Client: The target is a DUF2188 domain-containing protein from Variovorax: MTATVVQLDLPPDWSCWLELQQTADGAYAGKAELREGAAQRCVLVIAQQPSREAALERLKFRAEYFIQEWAMRQRRGAVPPR

The starting antibody Fv, numbered sequentially along each chain, is: VH: QVQLQESGPGLVKPSETLSLTCTVSGGSVIRIPDYWGWIRQPPGKGLEWIGSIFLDGETIYNPSLKSRVTISVDTSKNQFSLKMNSMTAADTAVYYCARLGFYRDSTGSYYVYGVVDYWGQGTLVTVSS VL: QSALTQPPSVSGAPGQRVAISCTGSSANNLEDNYVHWYQQLPRTAPKLLIYGSSSRPSGVPDRFSGSQSGTSASLVITGLQPEDEADYFCQSFDWLKSVVVFGTGTKVTVL

The two are predicted to dock like this:
């Protein structure tokens, strides 16, 4: 199975690499790797979506949520400014 | 910190409907793209996933239970609920509500979907005449 | 519905090594899915022990380790302690079928 980059309008340096398959009942299931630069930060799963478009919308929402949470965690542990 | 608490009756008669509610505190069901689910454990036995609900109301269910299970979310009360019809003695179990979320520790390890990272305390439901 | 297969029980003396297998079936393929592990102490809810097949949450001792190869996963406890006596469950999410599958559970007894 081959993941491909999808365009989700994510913040700079973030990319999403999606493997999407149509299930036997016509729904869509996906597994996606969310990367910051070359670093793999998260594996996202999208279950039982009615269309490819719905799967991408849900994926975008989950990716943005993760990136926001990631950024907040980094700031709480960030080195103080000079 | 997120906390989950089950509430509902501990005794259900055969053929009746079980109704349980999970109250979420320390986080919000409306803003979190995590999954909220129900897992049960018959006394002395293993864990069985019942079903989960997504932020937008979409549900996935254990195929063996799907015909008699409904999971719903009430965003105004920060709660999600389980209804299970046609209860039998085989359904006697401890019922846990759970978050199946993205897990990440403080070291920055990457997140993996489908991890049960928060469990309720569990509530015993006995099906008996 | 198929559960992931685990041995019903394993035992060891304090300080010894025990291993718990978790095996998929044709219905629940582990090859493309992560495996997570939970520890359940008597009369308590399960607690996350290993996620993403091999990663430890903060606060879990490094004597707990997980691995995955092919259709099988393993949890290893080294330096076995009396407090490790518990039930252990593996779990996966089959992303193609959109189902959560637990293992049958393993009781660890410390002799």
């Amino acid at each position: 199975m081959t993941a491909t980059v999808v365009q989700l309008d994510l913040p700079p340096d973030w990319s999403c690499w999606l493997e999407l398959q149509q299930t036997a009942d016509g729904a869509y299931a996906g597994k996606a790797e969310l990367r910051e630069g070359a670093a793999q930060r998260c594996v996202l799963v999208i279950a039982q979506q009615p269309s490819r478009e719905a799967a991408l919308e849900r994926l975008k929402f989950r990716a943005e949520y993760f990136i926001q949470e990631w950024a907040m965690r980094q700031r709480r542990g960030a080195v103080p400014p000079r | 910190q997120v906390q989950l608490q089950e509430s509902g009756p501990g005794l259900v008669k055969p053929s009746e409907t079980l109704s349980l509610t999970c109250t979420v505190s320390g986080g919000s069901v409306i803003r979190i793209p995590d999954y909220w689910g129900w897992i049960r454990q018959p006394p002395g036995k293993g864990l069985e996933w019942i079903g989960s609900i997504f932020l937008d109301g979409e549900t996935i269910y254990n195929p063996s239970l799907k015909s008699r299970v409904t999971i719903s979310v009430d965003t105004s009360k920060n709660q999600f609920s389980l209804k299970m019809n046609s209860m039998t003695a085989a359904d006697t179990a401890v019922y846990y509500c759970a978050r199946l979320g993205f897990y990440r520790d403080s070291t920055g390890s990457y997140y993996v979907y489908g991890v049960v990272d928060y469990w309720g305390q569990g509530t015993l439901v006995t099906v008996s005449s | 519905q198929s559960a992931l297969t685990q041995p019903p029980s394993v035992s060891g003396a304090p300080g010894q090594r025990v291993a718990i297998s978790c095996t998929g079936s044709s219905a629940n393929n582990l090859e493309d899915n992560y495996v997570h592990w939970y520890q359940q102490l008597p009369r308590t809810a399960p607690k996350l022990l290993i996620y993403g097949s091999s990663s430890r949450p903060s606060g879990v001792p490094d004597r707990f380790s997980g691995s995955q190869s092919g259709t099988s996963a393993s949890l290893v406890i080294t330096g076995l302690q009396p407090e490790d006596e518990a039930d252990y469950f593996c779990q996966s999410f089959d992303w193609l079928k959109s189902v959560v599958v637990f293992g049958t559970g393993t009781k660890v007894t410390v002799l």

Consultant: Every structure and outcome here is a computed prediction, not a measurement.

Client: Evaluate heavy p.Leu55Trp, p.Asp56Ser, p.Tyr110Asn and p.Tyr113Arg together: better, worse or equivalent?

Consultant: Predicted to be far worse. In the parent, these residues respectively touch the target's Phe61, form a salt bridge with Arg58, rest against Arg41 and Cys42, and cover Val45. The variant has no reliable pose, so its contacts cannot be read. The starting design stays the parent.

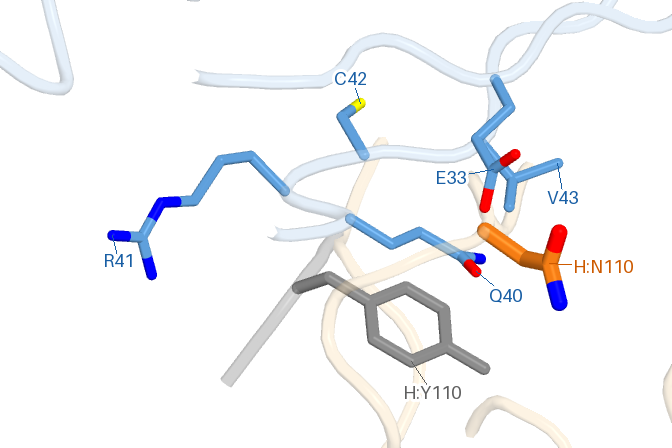
Heavy p.Tyr110Asn laid onto the parent's pose near target Arg41, Cys42 and Val43, with the old side chain gray, the new orange and the target blue. These views use one predicted model apiece and draw its polar contacts as dashes; the discussion ignores those that don't recur across predictions.

Client: If you tried heavy p.Pro33Phe and p.Tyr113Ser with light p.Trp95Tyr, what would you anticipate?

Consultant: A large predicted decline, again without a trustworthy pose. Heavy Pro33 has no steady contact to lose, but heavy Tyr113 covers target Val45, and light Trp95 spans Glu19, Gln21 and Ala29 through Lys31. Shrinking both aromatics plausibly removes too much packing.

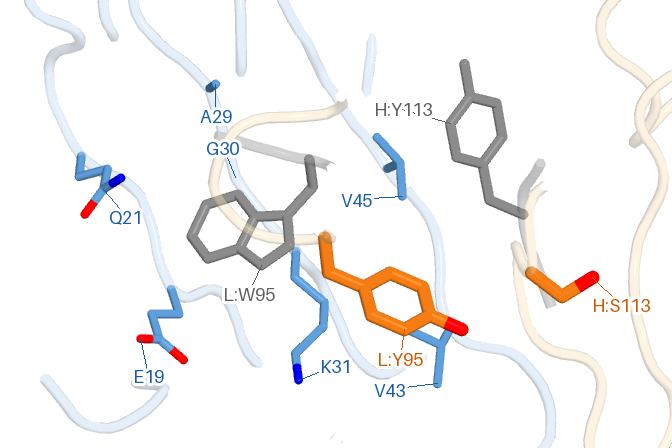
Light p.Trp95Tyr and heavy p.Tyr113Ser near target Gln21, Lys31 and Val45.

Client: Do heavy p.Ile32Leu, p.Leu55Ala, p.Asp105Arg and p.Tyr113Asn help or hurt?

Consultant: They hurt predicted binding. Leu32 gains packing on target Phe61 and Tyr65, and Arg105 hydrogen-bonds to Gln40. However, Ala55 leaves Phe61, Asn113 leaves Val45, and heavy Tyr35 loses its bond to target Arg62. Every replacement of Tyr113 so far accompanies a decline, suggesting its ring matters, though none isolates it.

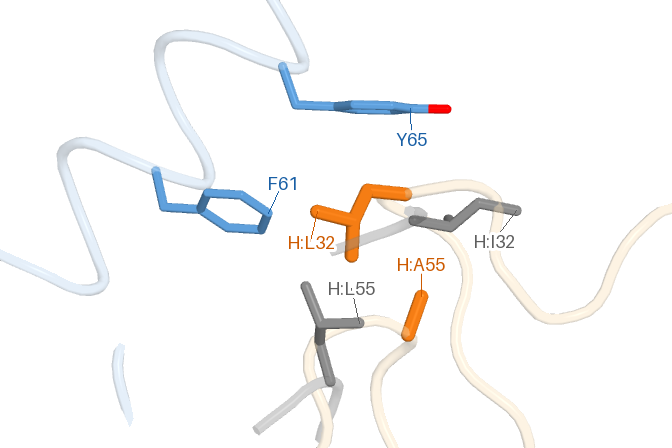
Heavy p.Ile32Leu and p.Leu55Ala beside target Phe61 and Tyr65.

Client: True or false: heavy p.Pro33Phe, p.Glu58Asp, p.Arg104Glu and p.Tyr110Phe strengthen binding.

Consultant: True in the prediction, and this becomes the parent. The pose shifts, and Phe33 reaches the target's helical Tyr65 and Phe66. Asp58 keeps the hydrogen bond to target Gln49 and adds a salt bridge to Arg62. Glu104 turns a like-charge encounter with target Arg73 into attraction.

Tyr110 lay against target Arg41 and Cys42. Phe110 pairs its backbone with Arg41 and Val43 on the strand, while its ring meets Cys42, Phe66, Trp70 and Arg73. Losing the hydroxyl may suit that aromatic patch, but the four mutations share the credit.

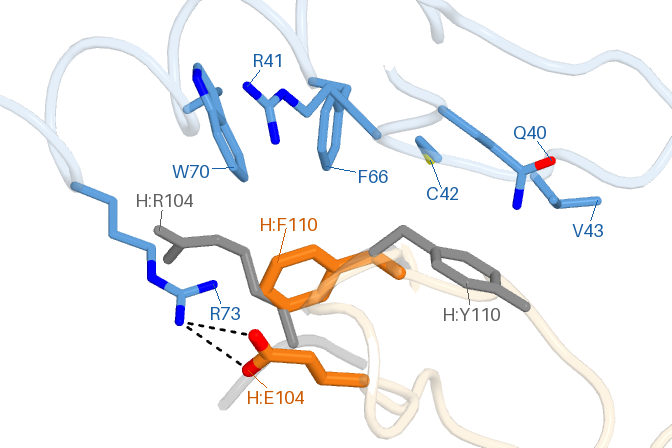
Heavy p.Tyr110Phe and p.Arg104Glu with target Arg41, Val43, Phe66, Trp70 and Arg73.

Client: Heavy p.Phe33Val, p.Asp56Glu and p.Val112Ala with light p.Leu96Ile: keep or toss?

Consultant: Toss; modelled binding worsens. Val33 keeps target Tyr65 but misses Phe66. Ala112 retains the backbone bond to Val43 but no longer reaches Leu44. Glu56 loses the salt bridges to Arg58 and Arg62, and light Ile96 trades packing on Met1 and Glu19 for glancing contacts. Thinner hydrophobic packing probably contributes.

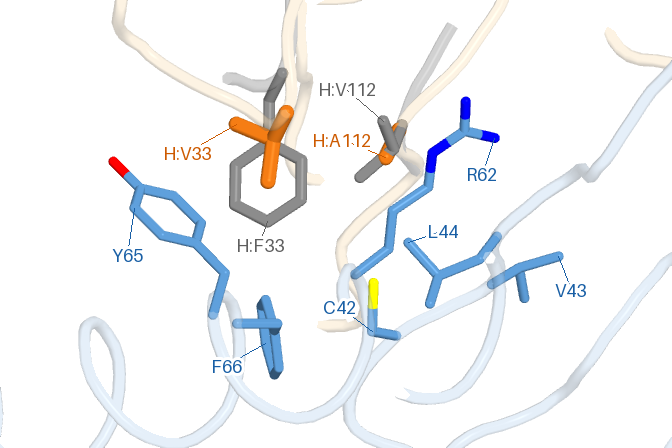
Heavy p.Val112Ala and p.Phe33Val near target Val43, Leu44, Tyr65 and Phe66.

Client: Could heavy p.Ser109Thr with light p.Leu96Ser and p.Ser98Ile boost affinity?

Consultant: Yes, a boost is predicted, making this the parent. Light Ser98 only grazed the target, whereas Ile98 lies against Gly30 and Val45, bringing a nonpolar side chain to a nonpolar surface. Light Ser96 gives up Met1 and Glu19 for a backbone hydrogen bond to Gln21. Heavy Thr109 stays on target Gln40, now bonding to its backbone. Their separate contributions are unknown.

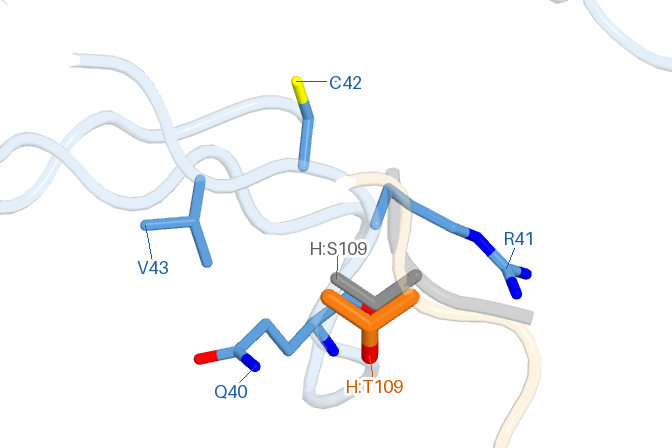
Heavy p.Ser109Thr beside target Gln40 and Arg41.

Client: Evaluate heavy p.Ile32Val: better, worse or equivalent?

Consultant: Equivalent, as computed, so the parent stays. The shorter valine keeps target Tyr65 and loses Phe61, a contact that apparently adds little.

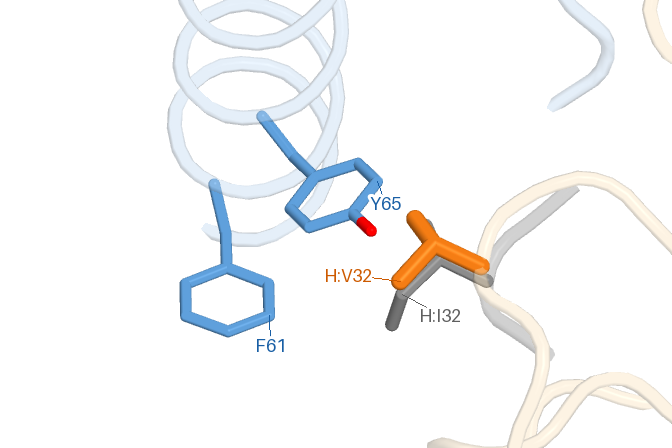
Heavy p.Ile32Val beside target Phe61 and Tyr65.

Client: What would you anticipate from heavy p.Asp58Tyr, p.Thr59Glu and p.Val112Phe with light p.Ile98Leu?

Consultant: A steep predicted decline. Tyr58 touches more of the target but cannot keep the salt bridge to Arg62. Phe112 reaches Cys42, Leu44 and Phe66, yet loses the backbone bond to Val43. Glu59, like the threonine, only brushes Gln48. Light Leu98 moves to Ala29 and Ala47, and it leaves target Val45, as do heavy Tyr35 and Ile60. The added bulk seems to disturb the fit.

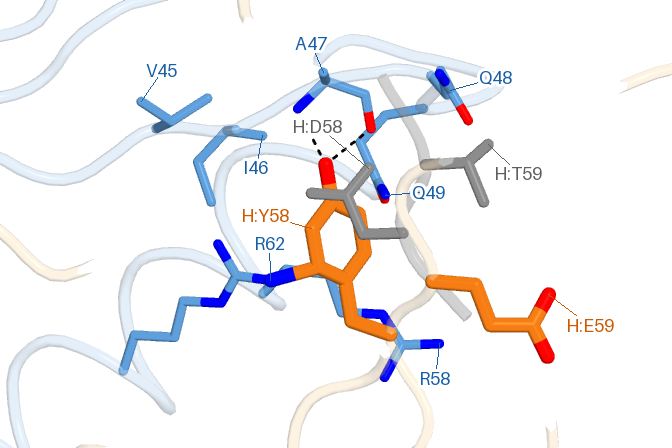
Heavy p.Asp58Tyr and p.Thr59Glu near target Ala47, Gln48, Arg58 and Arg62.

Client: Do heavy p.Arg31Thr, p.Phe33Gly and p.Phe110His with light p.Ser96Asn help or hurt?

Consultant: They hurt badly in the prediction, and the pose shifts. Thr31 loses target Arg82, and Gly33 loses Tyr65 and Phe66. His110 rests on Gln40, giving up Phe66, Trp70 and the strand pairing. Light Asn96 keeps the bond to Gln21, so removing both phenylalanines is the likelier cause.

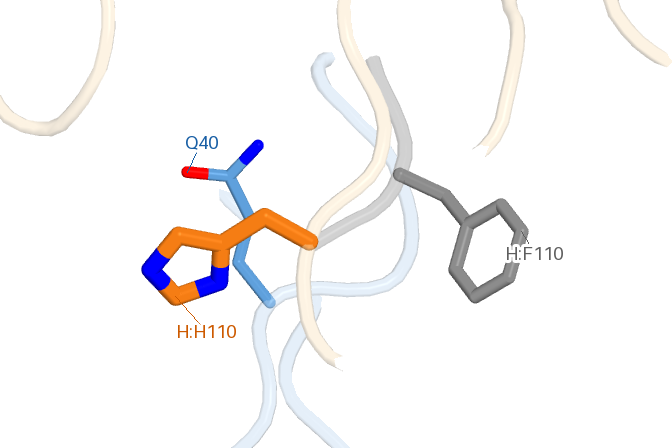
Heavy p.Phe110His near target Gln40, with the parent laid onto the variant's pose.

Client: True or false: heavy p.Ile32Val, p.Tyr35Phe, p.Asp56Val and p.Tyr61Val strengthen binding.

Consultant: False; predicted binding is essentially unchanged, and the parent stays. Val32 keeps only target Tyr65, and Val61 skims Gln48 as the tyrosine did. Phe35 still covers Val45 but loses hydrogen bonds to its backbone and to Arg62. Val56 loses both salt bridges. Heavy Asp58 picks up a bridge to target Arg58, and heavy Thr59 pairs backbones with Gln48, which may compensate.

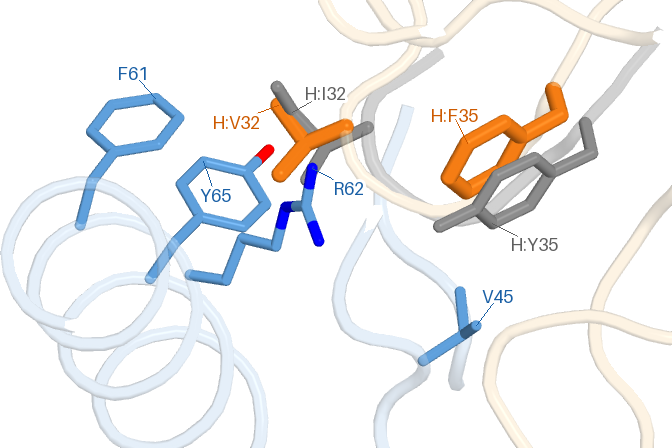
Heavy p.Tyr35Phe and p.Ile32Val near target Val45, Phe61, Arg62 and Tyr65.

Client: Heavy p.Phe54Leu: keep or toss?

Consultant: Keep; predicted binding improves, and this is the new parent. Leucine sits against target Arg62 as phenylalanine did, and heavy Phe33 now reaches that arginine too. The smaller side chain may make room for it. Here the gain belongs to one mutation.

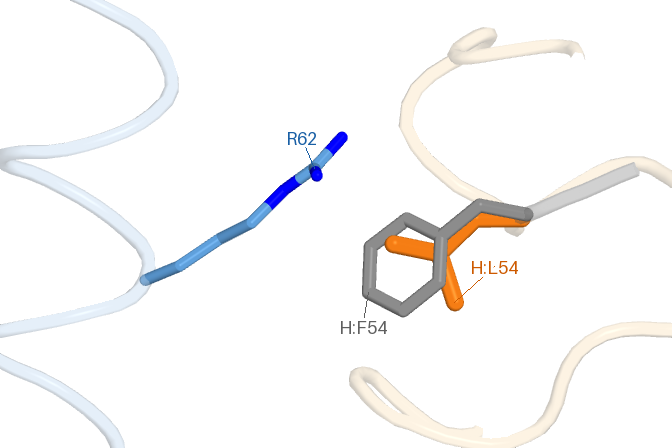
Heavy p.Phe54Leu against target Arg62.

Client: Could heavy p.Glu104Asn boost affinity?

Consultant: No, predicted binding stays level, so Glu104 remains. Asparagine loses the salt bridge to target Arg73 and finds no steady partner. If the earlier p.Arg104Glu helped, it may have done so mainly by removing repulsion.

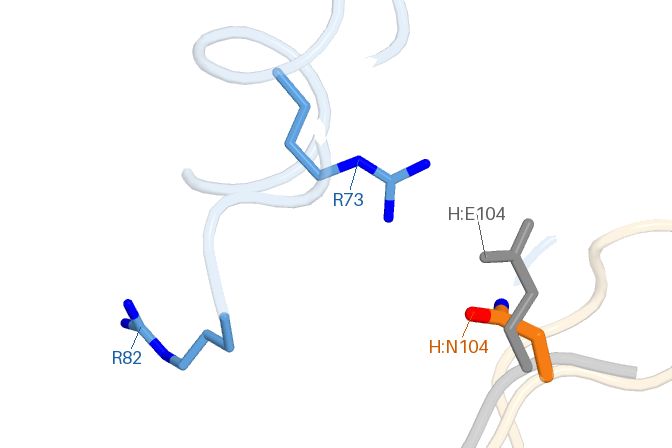
Heavy p.Glu104Asn near target Arg73 and Arg82.

Client: Evaluate heavy p.Ile32Val and p.Ser106Pro with light p.Ser55Leu.

Consultant: Equivalent in the prediction, so none is adopted. Val32 again drops target Phe61, and the other two positions have no steady target contact before or after.

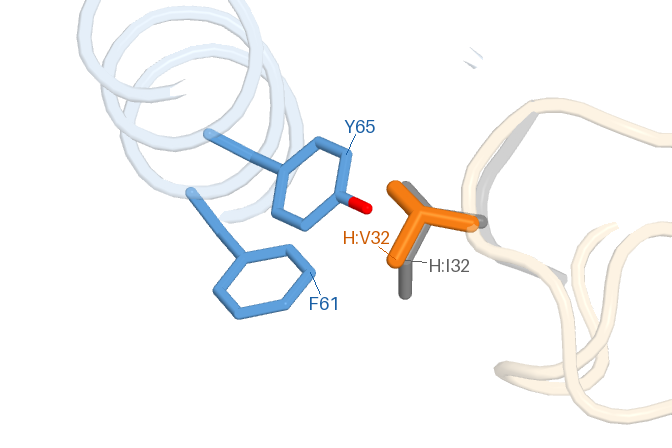
Heavy p.Ile32Val with target Phe61 and Tyr65.

Client: What would you anticipate from heavy p.Leu54Tyr, p.Gly57Glu, p.Tyr61Glu and p.Val112Phe?

Consultant: A predicted decline, so the parent stays. Glu57 gains a salt bridge to target Arg58, and Glu61 a hydrogen bond to Gln48. However, Tyr54 puts a ring back against Arg62, where leucine outperformed phenylalanine. Phe112 keeps its backbone bond but moves from Leu44 to Val45, which heavy Tyr113 loses. Poorer packing may outweigh the polar gains.

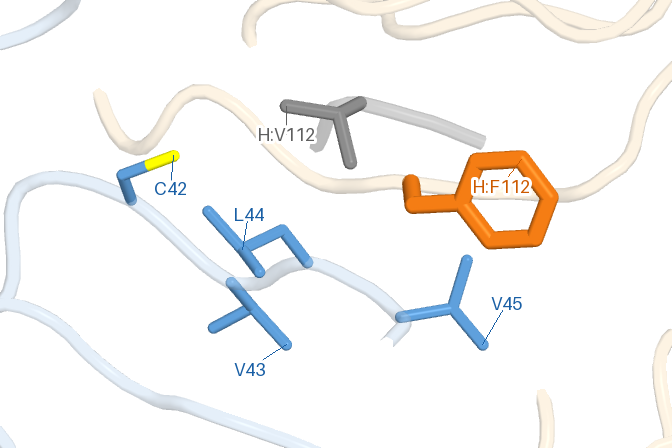
Heavy p.Val112Phe along target Val43, Leu44 and Val45.

Client: Does heavy p.Ile32Val alone help or hurt this parent?

Consultant: Neither, by prediction. It again keeps target Tyr65 and loses Phe61, while heavy Lys66 gains packing on Gln48. Ile32 stays.

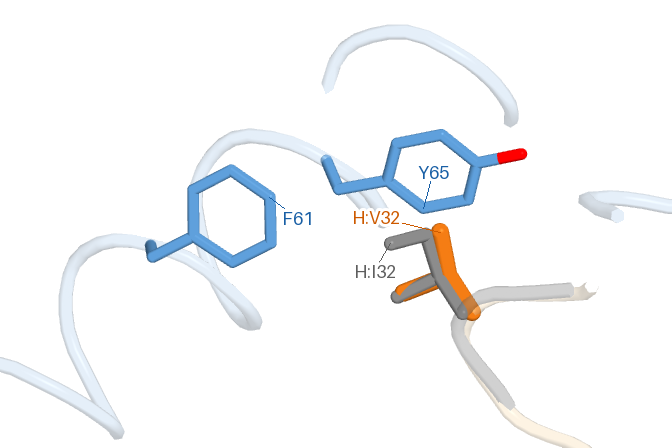
Heavy p.Ile32Val next to target Phe61 and Tyr65.

Client: True or false: heavy p.Thr107Ser strengthens binding.

Consultant: False; computed binding is essentially unchanged. Neither side chain steadily touches the target, and the parent stays.

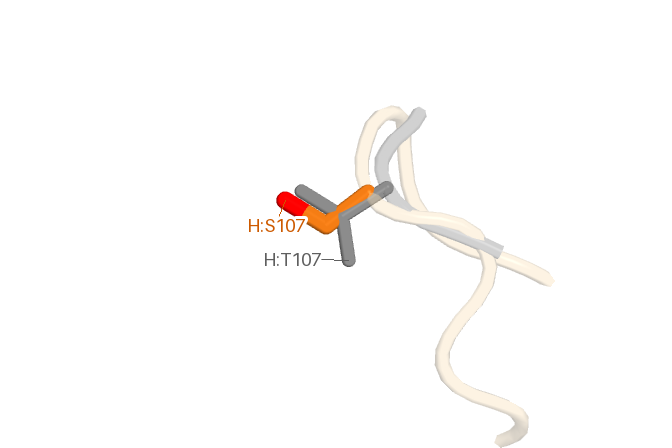
Heavy p.Thr107Ser, with no target residue close enough to draw.

Client: Which design comes out best?

Consultant: The one carrying heavy p.Pro33Phe, p.Phe54Leu, p.Glu58Asp, p.Arg104Glu, p.Ser109Thr and p.Tyr110Phe with light p.Leu96Ser and p.Ser98Ile. It is predicted to bind far better than the start, with a confidently modelled interface.

Its sequence is: VH: QVQLQESGPGLVKPSETLSLTCTVSGGSVIRIFDYWGWIRQPPGKGLEWIGSILLDGDTIYNPSLKSRVTISVDTSKNQFSLKMNSMTAADTAVYYCARLGFYEDSTGTFYVYGVVDYWGQGTLVTVSS VL: QSALTQPPSVSGAPGQRVAISCTGSSANNLEDNYVHWYQQLPRTAPKLLIYGSSSRPSGVPDRFSGSQSGTSASLVITGLQPEDEADYFCQSFDWSKIVVVFGTGTKVTVL

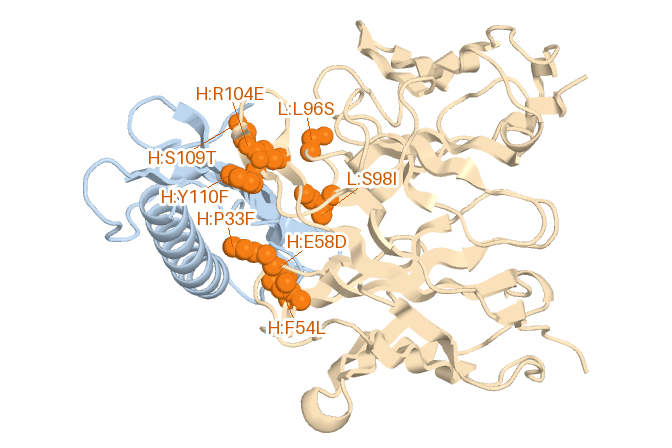
The whole final complex, with the target pale blue, the binder pale orange and side chains differing from the start as orange spheres.

Client: What does this target want from a binder?

Consultant: The predictions favor aromatic rings at heavy 33 and 110 against the target's Tyr65, Phe66 and Trp70, with the backbone of heavy 110 and 112 paired to the strand at Arg41 and Val43. They favor valine at heavy 112 on target Leu44, and cover for Val45 from heavy Tyr113, light Trp95 and light Ile98. Target Arg62 appears best served by leucine at heavy 54 and aspartate at heavy 58.

Heavy 32, 106 and 107 seem tolerant, as does heavy 104 between glutamate and asparagine. The predictions argue against shrinking the aromatic anchors, putting rings at heavy 54, 58 or 112, or placing positive charge beside target Arg73, though most of that evidence comes from combined mutations.